# Substitutions in an antibody Fv against a nuclear transport factor 2 family protein

The target was a nuclear transport factor 2 family protein from Alphaproteobacteria.

Target sequence: MSNALEDIRETLGAYFDALYFCDADRLSRVFHSAAVYATPDENPFLHRTMTEYFPIVAARQSGSSRNEARRDHIEAIDIAADNIALARVRCTIGTRDFLDFLTLVHVDGKWRIIAKVFKIIEHKQ

Starting Fv, numbered sequentially along each chain: VH: QVQLQQSGPGLVKPSQTLSLTCGISGDSLSNDDALWNWLRQSPSRGLEWLGRTYYYGSWQNDYAVSMKSRITINPDTSRNQFSLQLNSVTPEDTAVYYCARGSDNDFGVPIGDLDVWGRGTLVTVSS VL: QSVLTQPPSASGTPGQRVTISCSGSSSKIVILLVNWYQQVPGKPPKLLIYYNNQRHSGVSDRFSGSKSGTSASLAISGLQSEDEADYYCEALVKGTYTNVFGGGTKLTVL

Backbone model:
């Protein structure tokens, strides 16, 4: 039996890498194709399908191209049964910090993100 | 409502520097969701993007490859405006020049949707 | 020579549906995100569609955008005489962070 926690951490690590490098191909391998991307922090309310989201990520100027320090980490993972999980993670894109609530599913032998709901954290508090 | 107001001379002699200014009302130049662009349009070359300035941790510039050696775009936060300087102009630089705001709604996307445009300034380069 | 290829002209009669295409001028051109602009003579361009298929605020739902593989399209349904204008696509090409415009399409309403 594979270690679900280790497998989920590997998926989340690949997620962080894909965002840091703005690598839509890697990103597409950690998301389920039916996944939801959404935040209430934009007006109008922002939501995207994966076919809308991945090209946008590919278009970003990456943290790697700007030599930005990595500031991503996992805060919590909650695994239910053998096939669903919730992860709370943080990452940075440029001057903005993000708190992501990621829902994951285990389908076809792989852990994939099925929902990314996030909050934009302002630097000035 | 965001508006862009262009100013600068409409006639420039060859080999001199073309200088234009774009004033911003209804938004801040320091808005880190925005990209501040210069473009031009002529019958022979169509619509051309020249470059942009924007705030992303610090002030950044991107310039069209064909323009990199001659172009400077500067933000002026105290006046809420940004400028275009194009050195060593020739008659081929005759065009209508536009400033335009691009949105950075997806966190560092450099294309930006050019949602607000200035009225345009015809600049003629003639000997 | 434009990095993006558009047909130089298009036409239709009132009430018809017209599409305008936009694609990379060579196989090396990978188009990621496409915006569409309308330009009436004497005025600056006006944003219609951004990020492939998102309609800008205040733009009629007769205008729609799509992207499929290596090309993009602007569709205008219920064609009206005031739609007669020049239409430009704009795209980010993979590997660069520069904006690129198509050569424009002159739409004539017959």
């Amino acid at each position: 039996m594979s270690n679900a926690l280790e497998d989920i951490r590997e998926t989340l690590g690949a997620y962080f890498d894909a965002l840091y490098f703005c690598d839509a191909d890697r990103l597409s391998r950690v998301f389920h194709s039916a996944a939801v991307y959404a935040t209430p922090d934009e007006n109008p309310f922002l939501h995207r399908t994966m076919t809308e989201y991945f090209p946008i990520v590919a278009a970003r100027q990456s943290g790697s191209s700007r030599n930005e320090a990595r500031r991503d980490h996992i805060e919590a993972i909650d695994i239910a049964a053998d096939n669903i999980a919730l992860a709370r993670v943080r990452c940075t894109i440029g001057t903005r910090d993000f708190l992501d609530f990621l829902t994951l599913v285990h389908v076809d032998g792989k852990w994939r993100i099925i929902a990314k709901v996030f909050k934009i954290i302002e630097h000035k508090q | 409502q965001v508006q862009l107001q262009q100013s600068g001379p409409g006639l420039v002699k060859p080999s001199q520097t073309l200088s234009l200014t774009c004033g911003i009302s209804g938004d801040s130049l320091s808005n880190d969701d925005a990209l501040w662009n210069w473009l031009r349009q002529s019958p022979s070359r169509g619509l051309e993007w020249l470059g942009r300035t924007y705030y992303y941790g610090s002030w950044q510039n991107d310039y069209a490859v064909s323009m990199k050696s001659r172009i400077t775009i500067n933000p002026d936060t105290s006046r809420n405006q940004f400028s275009l300087q194009l050195n060593s102009v020739t008659p081929e630089d005759t065009a209508v020049y536009y400033c335009a705001r691009g949105s950075d709604n997806d966190f560092g996307v450099p294309i930006g949707d050019l949602d607000v445009w200035g009225r345009g300034t015809l600049v003629t380069v003639s000997s | 020579q434009s990095v993006l290829t558009q047909p130089p002209s298009a036409s239709g009669t009132p009430g018809q549906r017209v599409t305008i295409s936009c694609s990379g001028s060579s196989s090396k051109i990978v188009i990621l995100l496409v915006n569409w602009y309308q330009q009436v003579p004497g005025k600056p361009p006006k944003l219609l569609i951004y990020y492939n298929n998102q309609r800008h605020s205040g733009v009629s739902d007769r205008f729609s955008g799509s992207k499929s593989g290596t090309s993009a399209s602007l569709a205008i349904s219920g064609l009206q005489s005031e739609d007669e204008a020049d239409y430009y696509c704009e795209a980010l090409v993979k590997g660069t962070y520069t904006n690129v415009f198509g050569g424009g399409t002159k739409l004539t309403v017959l």

All structures and binding changes here came from computer predictions, not from experiments.

## Light-chain L33I

Light-chain L33, in CDR-L1, rested against target helix residues P55, I56 and A59. The predicted effect of isoleucine was strongly negative. No reliable complex was modelled, so the cause is uncertain, but branching nearer the backbone may have spoiled a close fit. The starting design remained the reference.

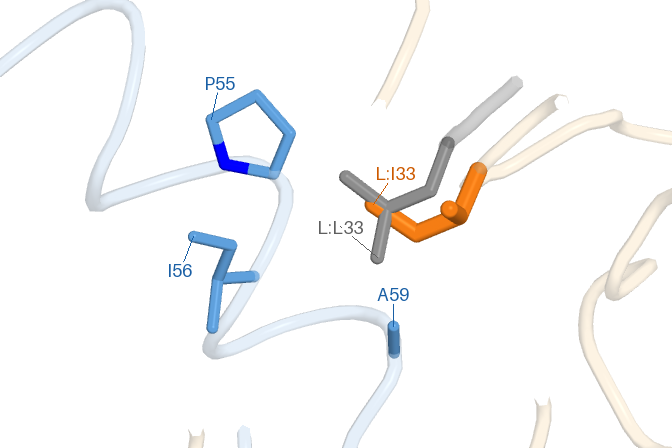
Light-chain L33I beside target P55, I56 and A59, with the old side chain gray, the new one orange and target residues blue. The close-ups each come from a single predicted structure, whose polar contacts are dashed; some don't hold up in repeat predictions, and the text doesn't count them.

## Heavy-chain D106E

Heavy-chain D106, in CDR-H3, formed salt bridges with target R48 and R60 and touched I56. Lengthening it was predicted to be neutral, so the reference stood.

In a shifted pose, glutamate kept R48, hydrogen-bonded to target Y37 and, through backbone, R96, and touched E42 and L46. Losses, including the heavy-chain D32 salt bridge to target R96, probably offset these additions.

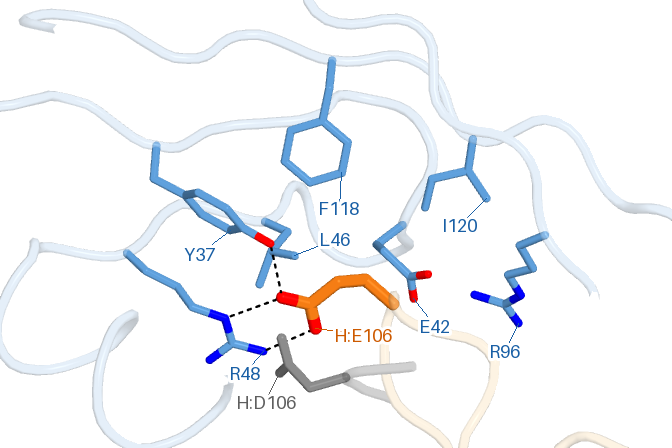
Heavy-chain D106E with target Y37, E42, L46, R48, R96, F118 and I120.

## Heavy-chain Y56K

Heavy-chain Y56, in CDR-H2, lay against target R66 and G94 and hydrogen-bonded to the G94 backbone. Lysine gave a predicted loss and was dropped. It gave up those contacts and placed a positive charge near target R96, which probably added repulsion.

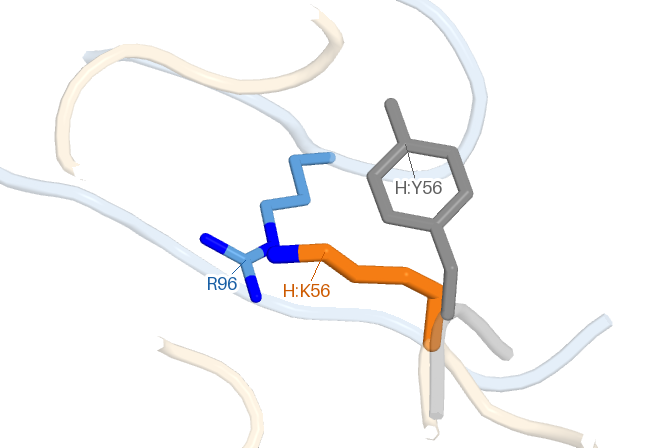
Heavy-chain Y56K near target R96, with the old binder laid onto the new pose.

## Heavy-chain D106E + light-chain Y97D

This candidate again replaced the aspartate bridging target R48 and R60. It also replaced light-chain Y97 in CDR-L3, which touched target Q61 and hydrogen-bonded to the R60 backbone. The pair was predicted to be deleterious and was not kept.

The pose shifted and heavy-chain E106 again reached target Y37 and R48, but light-chain D97 only grazed Q61. Since D106E alone had been neutral, the lost tyrosine was the likelier cause.

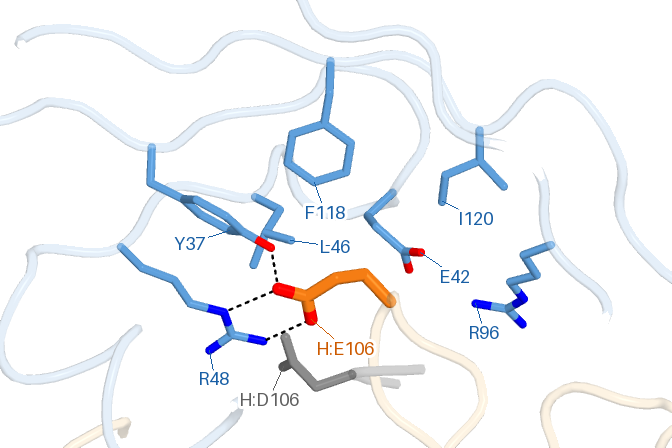
Heavy-chain D106E among target Y37, E42, L46, R48, R96, F118 and I120.

## Heavy-chain Q60N+F107L+P110T + light-chain Y51N

Heavy-chain Q60 (CDR-H2) grazed target R66. In CDR-H3, F107 nestled against target R96, F98, F118 and I120, and P110 met Q61. Light-chain Y51 (CDR-L2) covered target I56.

A large predicted loss left the reference in place, with no dependable pose to inspect. Removing aromatic packing from both chains may have mattered, but no substitution was isolated.

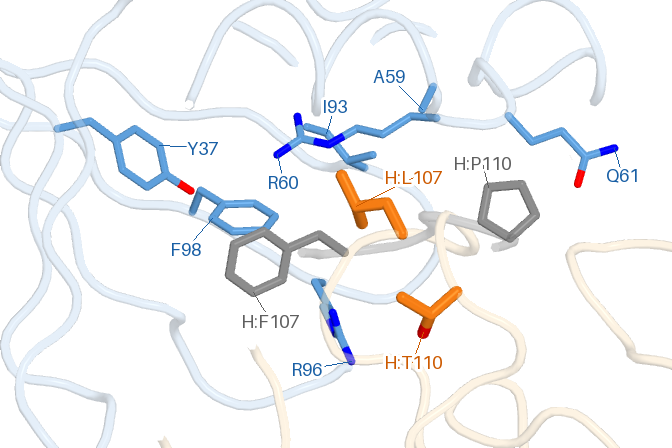
Heavy-chain F107L+P110T with target Y37, A59, R60, Q61, I93, R96 and F98.

## Heavy-chain D106G + light-chain L33P

Heavy-chain D106 paired with target R48 and R60, while light-chain L33 covered the helix around I56. The predicted effect was sharply negative, and the candidate was discarded without a credible pose. Glycine cannot form those salt bridges and proline restricts the backbone, so either could have been responsible.

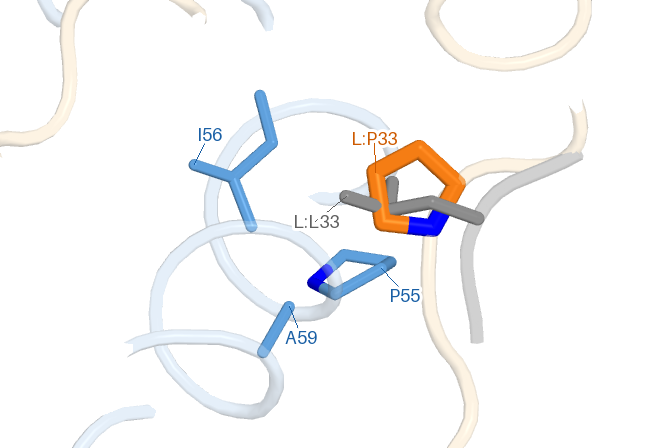
Light-chain L33P, laid onto the earlier design's pose, beside target P55, I56 and A59.

## Heavy-chain Y56S

Serine replaced the tyrosine lying against target R66 and G94. This was predicted to be deleterious, and the reference stayed. Serine merely brushed target T95, and the heavy-chain D106 salt bridge to target R60 disappeared. Together with the lysine result, this suggested that the site needed the ring's broad surface.

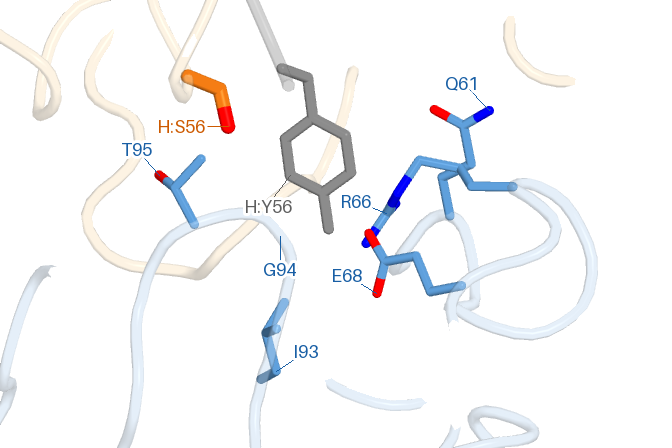
Heavy-chain Y56S with target Q61, R66, E68, I93, G94 and T95.

## Heavy-chain G57F

Heavy-chain G57, in CDR-H2, made only marginal contact with target T95. Phenylalanine brought a predicted gain, and this candidate became the reference.

The ring settled on target G94 and T95, while neighboring heavy-chain Y56 gained packing and a hydrogen bond with target E68. Covering this loop, where glycine leaves the backbone accessible, apparently outweighed losses such as the heavy-chain D106 salt bridge to target R48.

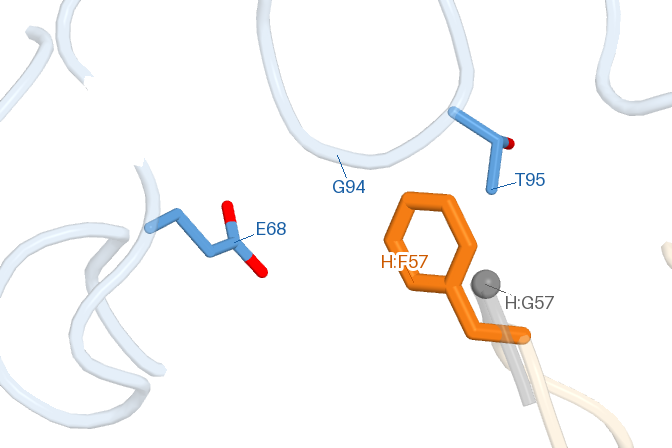
Heavy-chain G57F next to target E68, G94 and T95.

## Heavy-chain Y56T+F57Y+F107L + light-chain Y97Q

Heavy-chain Y56 and F57 covered target R66, E68, G94 and T95, and heavy-chain F107 touched target E42, R96, F98, F118 and I120. Light-chain Y97 leaned on target Q61.

The combination was predicted to be highly deleterious and was set aside. No trustworthy pose emerged. Losing tyrosines whose earlier replacements had fared poorly was a plausible, unproven explanation.

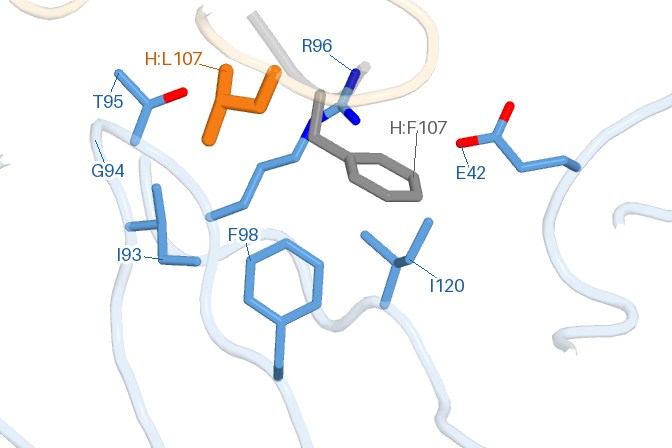
Heavy-chain F107L with target E42, I93, G94, T95, R96, F98 and I120.

## Heavy-chain P110E + light-chain L32H

In this reference, heavy-chain P110 had no consistent target contact, while light-chain L32 (CDR-L1) lay on target A58 and A59. The predicted effect was positive, and both substitutions entered the reference.

Histidine kept the alanine contacts, glutamate found no stable partner, and light-chain K94 gained a hydrogen bond to the target A58 backbone. That bond may have helped, but neither substitution could be credited separately.

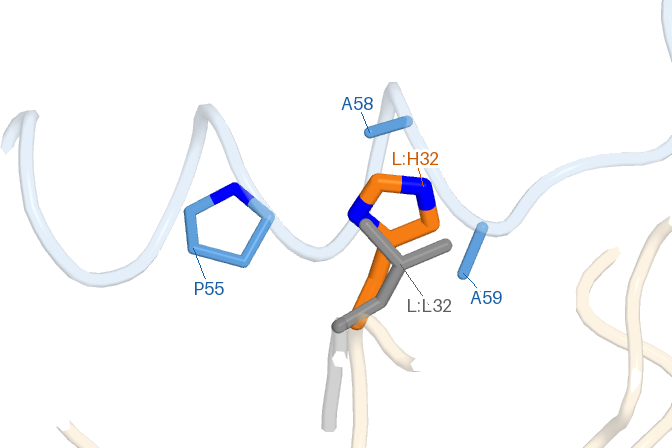
Light-chain L32H beside target P55, A58 and A59.

## Heavy-chain D106P+V109I + light-chain N53S+K94R

Heavy-chain D106 bridged target R48 and R60, whereas V109 (CDR-H3) had no lasting contact. Light-chain N53 (CDR-L2) skimmed target E52, and light-chain K94 (CDR-L3) touched A58 and bonded to its backbone.

The predicted loss was large, with no reliable pose, and the reference held. Removing the acid was one possible cause, as in the glycine candidate, though neither tested it alone.

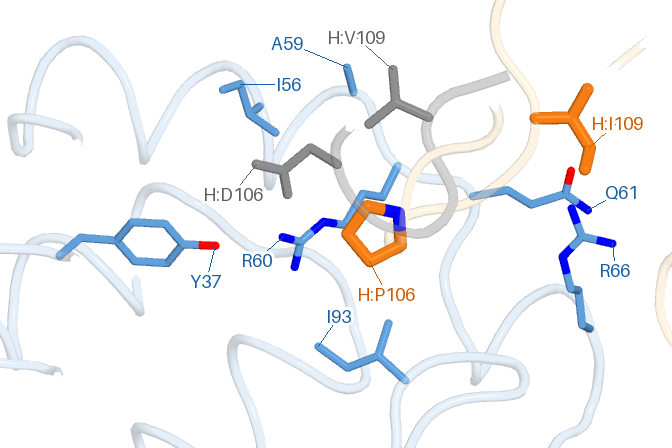
Heavy-chain D106P+V109I, laid onto the earlier design's pose, with target Y37, I56, A59, R60, Q61, R66 and I93.

## Heavy-chain Q60E

Heavy-chain Q60 had no persistent target contact in the reference. Glutamate was predicted to be severely deleterious and was rejected. No convincing complex was modelled, and the contacts did not explain why.

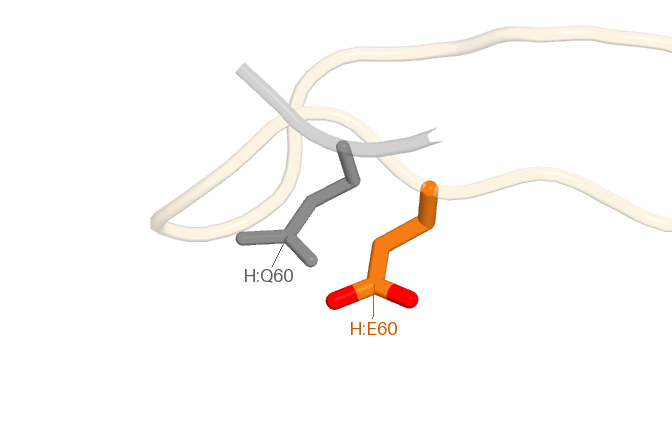
Heavy-chain Q60E, with no target residue close enough to be drawn.

## Heavy-chain D33W+D106E+F107V + light-chain G95S

Heavy-chain D33 (CDR-H1) formed a salt bridge with target R96. Heavy-chain D106 paired with target R48 and R60, and F107 met F98, F118 and I120. Light-chain G95 (CDR-L3) had no regular contact. The set was predicted to be beneficial and became the reference.

Heavy-chain E106 held both target arginines, hydrogen-bonded to Y37, touched L46 and made a backbone hydrogen bond with R96. Heavy-chain V107 fitted against target R60, I93 and F98. The tryptophan only brushed R96, and the serine found no steady partner. Perhaps the smaller valine let glutamate settle more favorably than before, but that pairing was never tested alone.

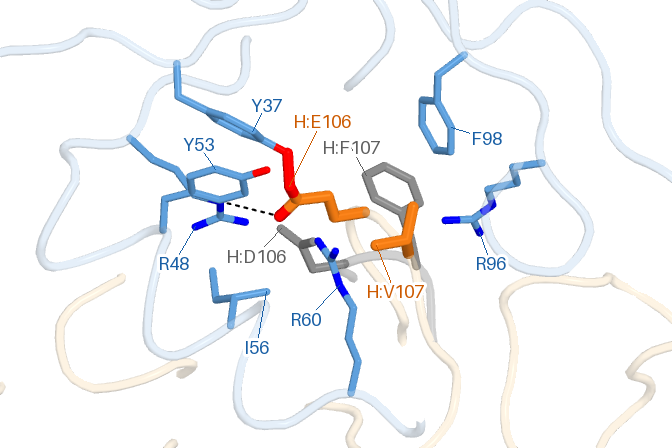
Heavy-chain D106E+F107V with target Y37, R48, Y53, I56, R60, R96 and F98.

## Heavy-chain D32S+V107P + light-chain Y51S+K94E

Heavy-chain D32 (CDR-H1) lightly touched target T95, R96, H123 and Q125, and heavy-chain V107 sat against R60, I93 and F98. Light-chain Y51 covered target I56, while K94 touched A59 and bonded to the A58 and R60 backbones.

The result was a steep predicted loss with no credible pose, so nothing was kept. Glutamate cannot replace lysine as a donor to backbone carbonyls, but the lost ring or new proline could also have been responsible.

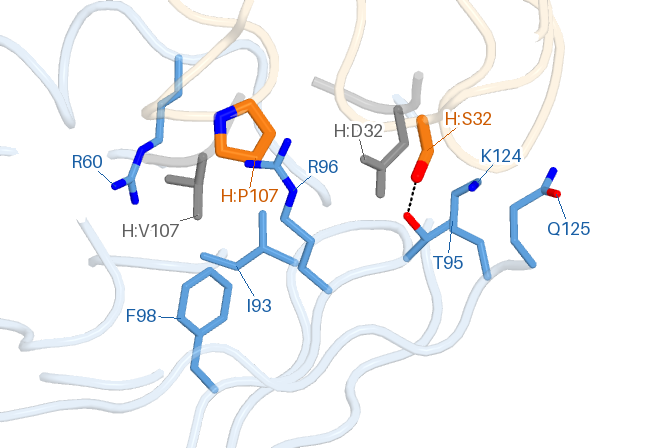
Heavy-chain V107P+D32S with target R60, I93, T95, R96, F98, K124 and Q125.

## The best design and what the target wants

The best design carried heavy-chain D33W+G57F+D106E+F107V+P110E and light-chain L32H+G95S. It showed a large predicted gain over the start and a confidently modelled interface.

Its sequence: VH: QVQLQQSGPGLVKPSQTLSLTCGISGDSLSNDWALWNWLRQSPSRGLEWLGRTYYYFSWQNDYAVSMKSRITINPDTSRNQFSLQLNSVTPEDTAVYYCARGSDNEVGVEIGDLDVWGRGTLVTVSS VL: QSVLTQPPSASGTPGQRVTISCSGSSSKIVIHLVNWYQQVPGKPPKLLIYYNNQRHSGVSDRFSGSKSGTSASLAISGLQSEDEADYYCEALVKSTYTNVFGGGTKLTVL

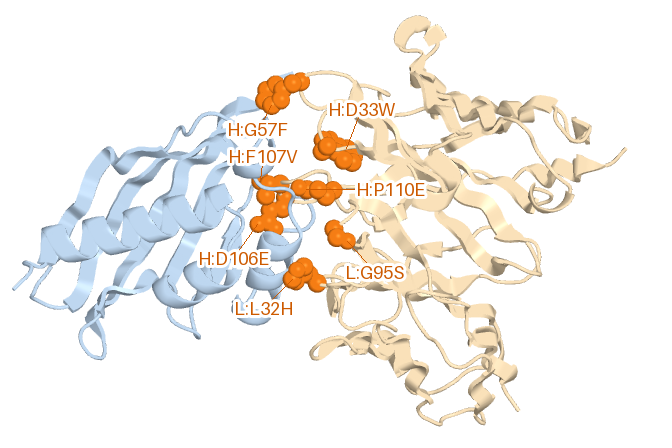
The whole final complex, with the target pale blue, the binder pale orange and side chains that differ from the start as orange spheres.

On the heavy chain, the predictions favored aromatics at 56 and 57 over the target's G94–T95 loop, with G57F the only gain traced to a single substitution. They also favored an acid at 106 between target R48 and R60, and a hydrophobic residue at 107 against F98. Phenylalanine and valine both served there, although both leucine-containing combinations fared badly. In the best model, heavy-chain D104 supplied the salt bridge to target R96.

On the light chain, the favored arrangement placed L33 and Y51 against the helix around target I56, H32 on A58 and A59, K94 at the nearby backbone, and Y97 on Q61. Light-chain N53 and Q54 hydrogen-bonded to target E52.

The predictions argued most directly against light-chain L33I and heavy-chain Y56K, Y56S and Q60E. Evidence from combinations, which is less certain, also discouraged removing the acid at heavy-chain 106, introducing proline at contact positions, or replacing light-chain Y51, K94 or Y97.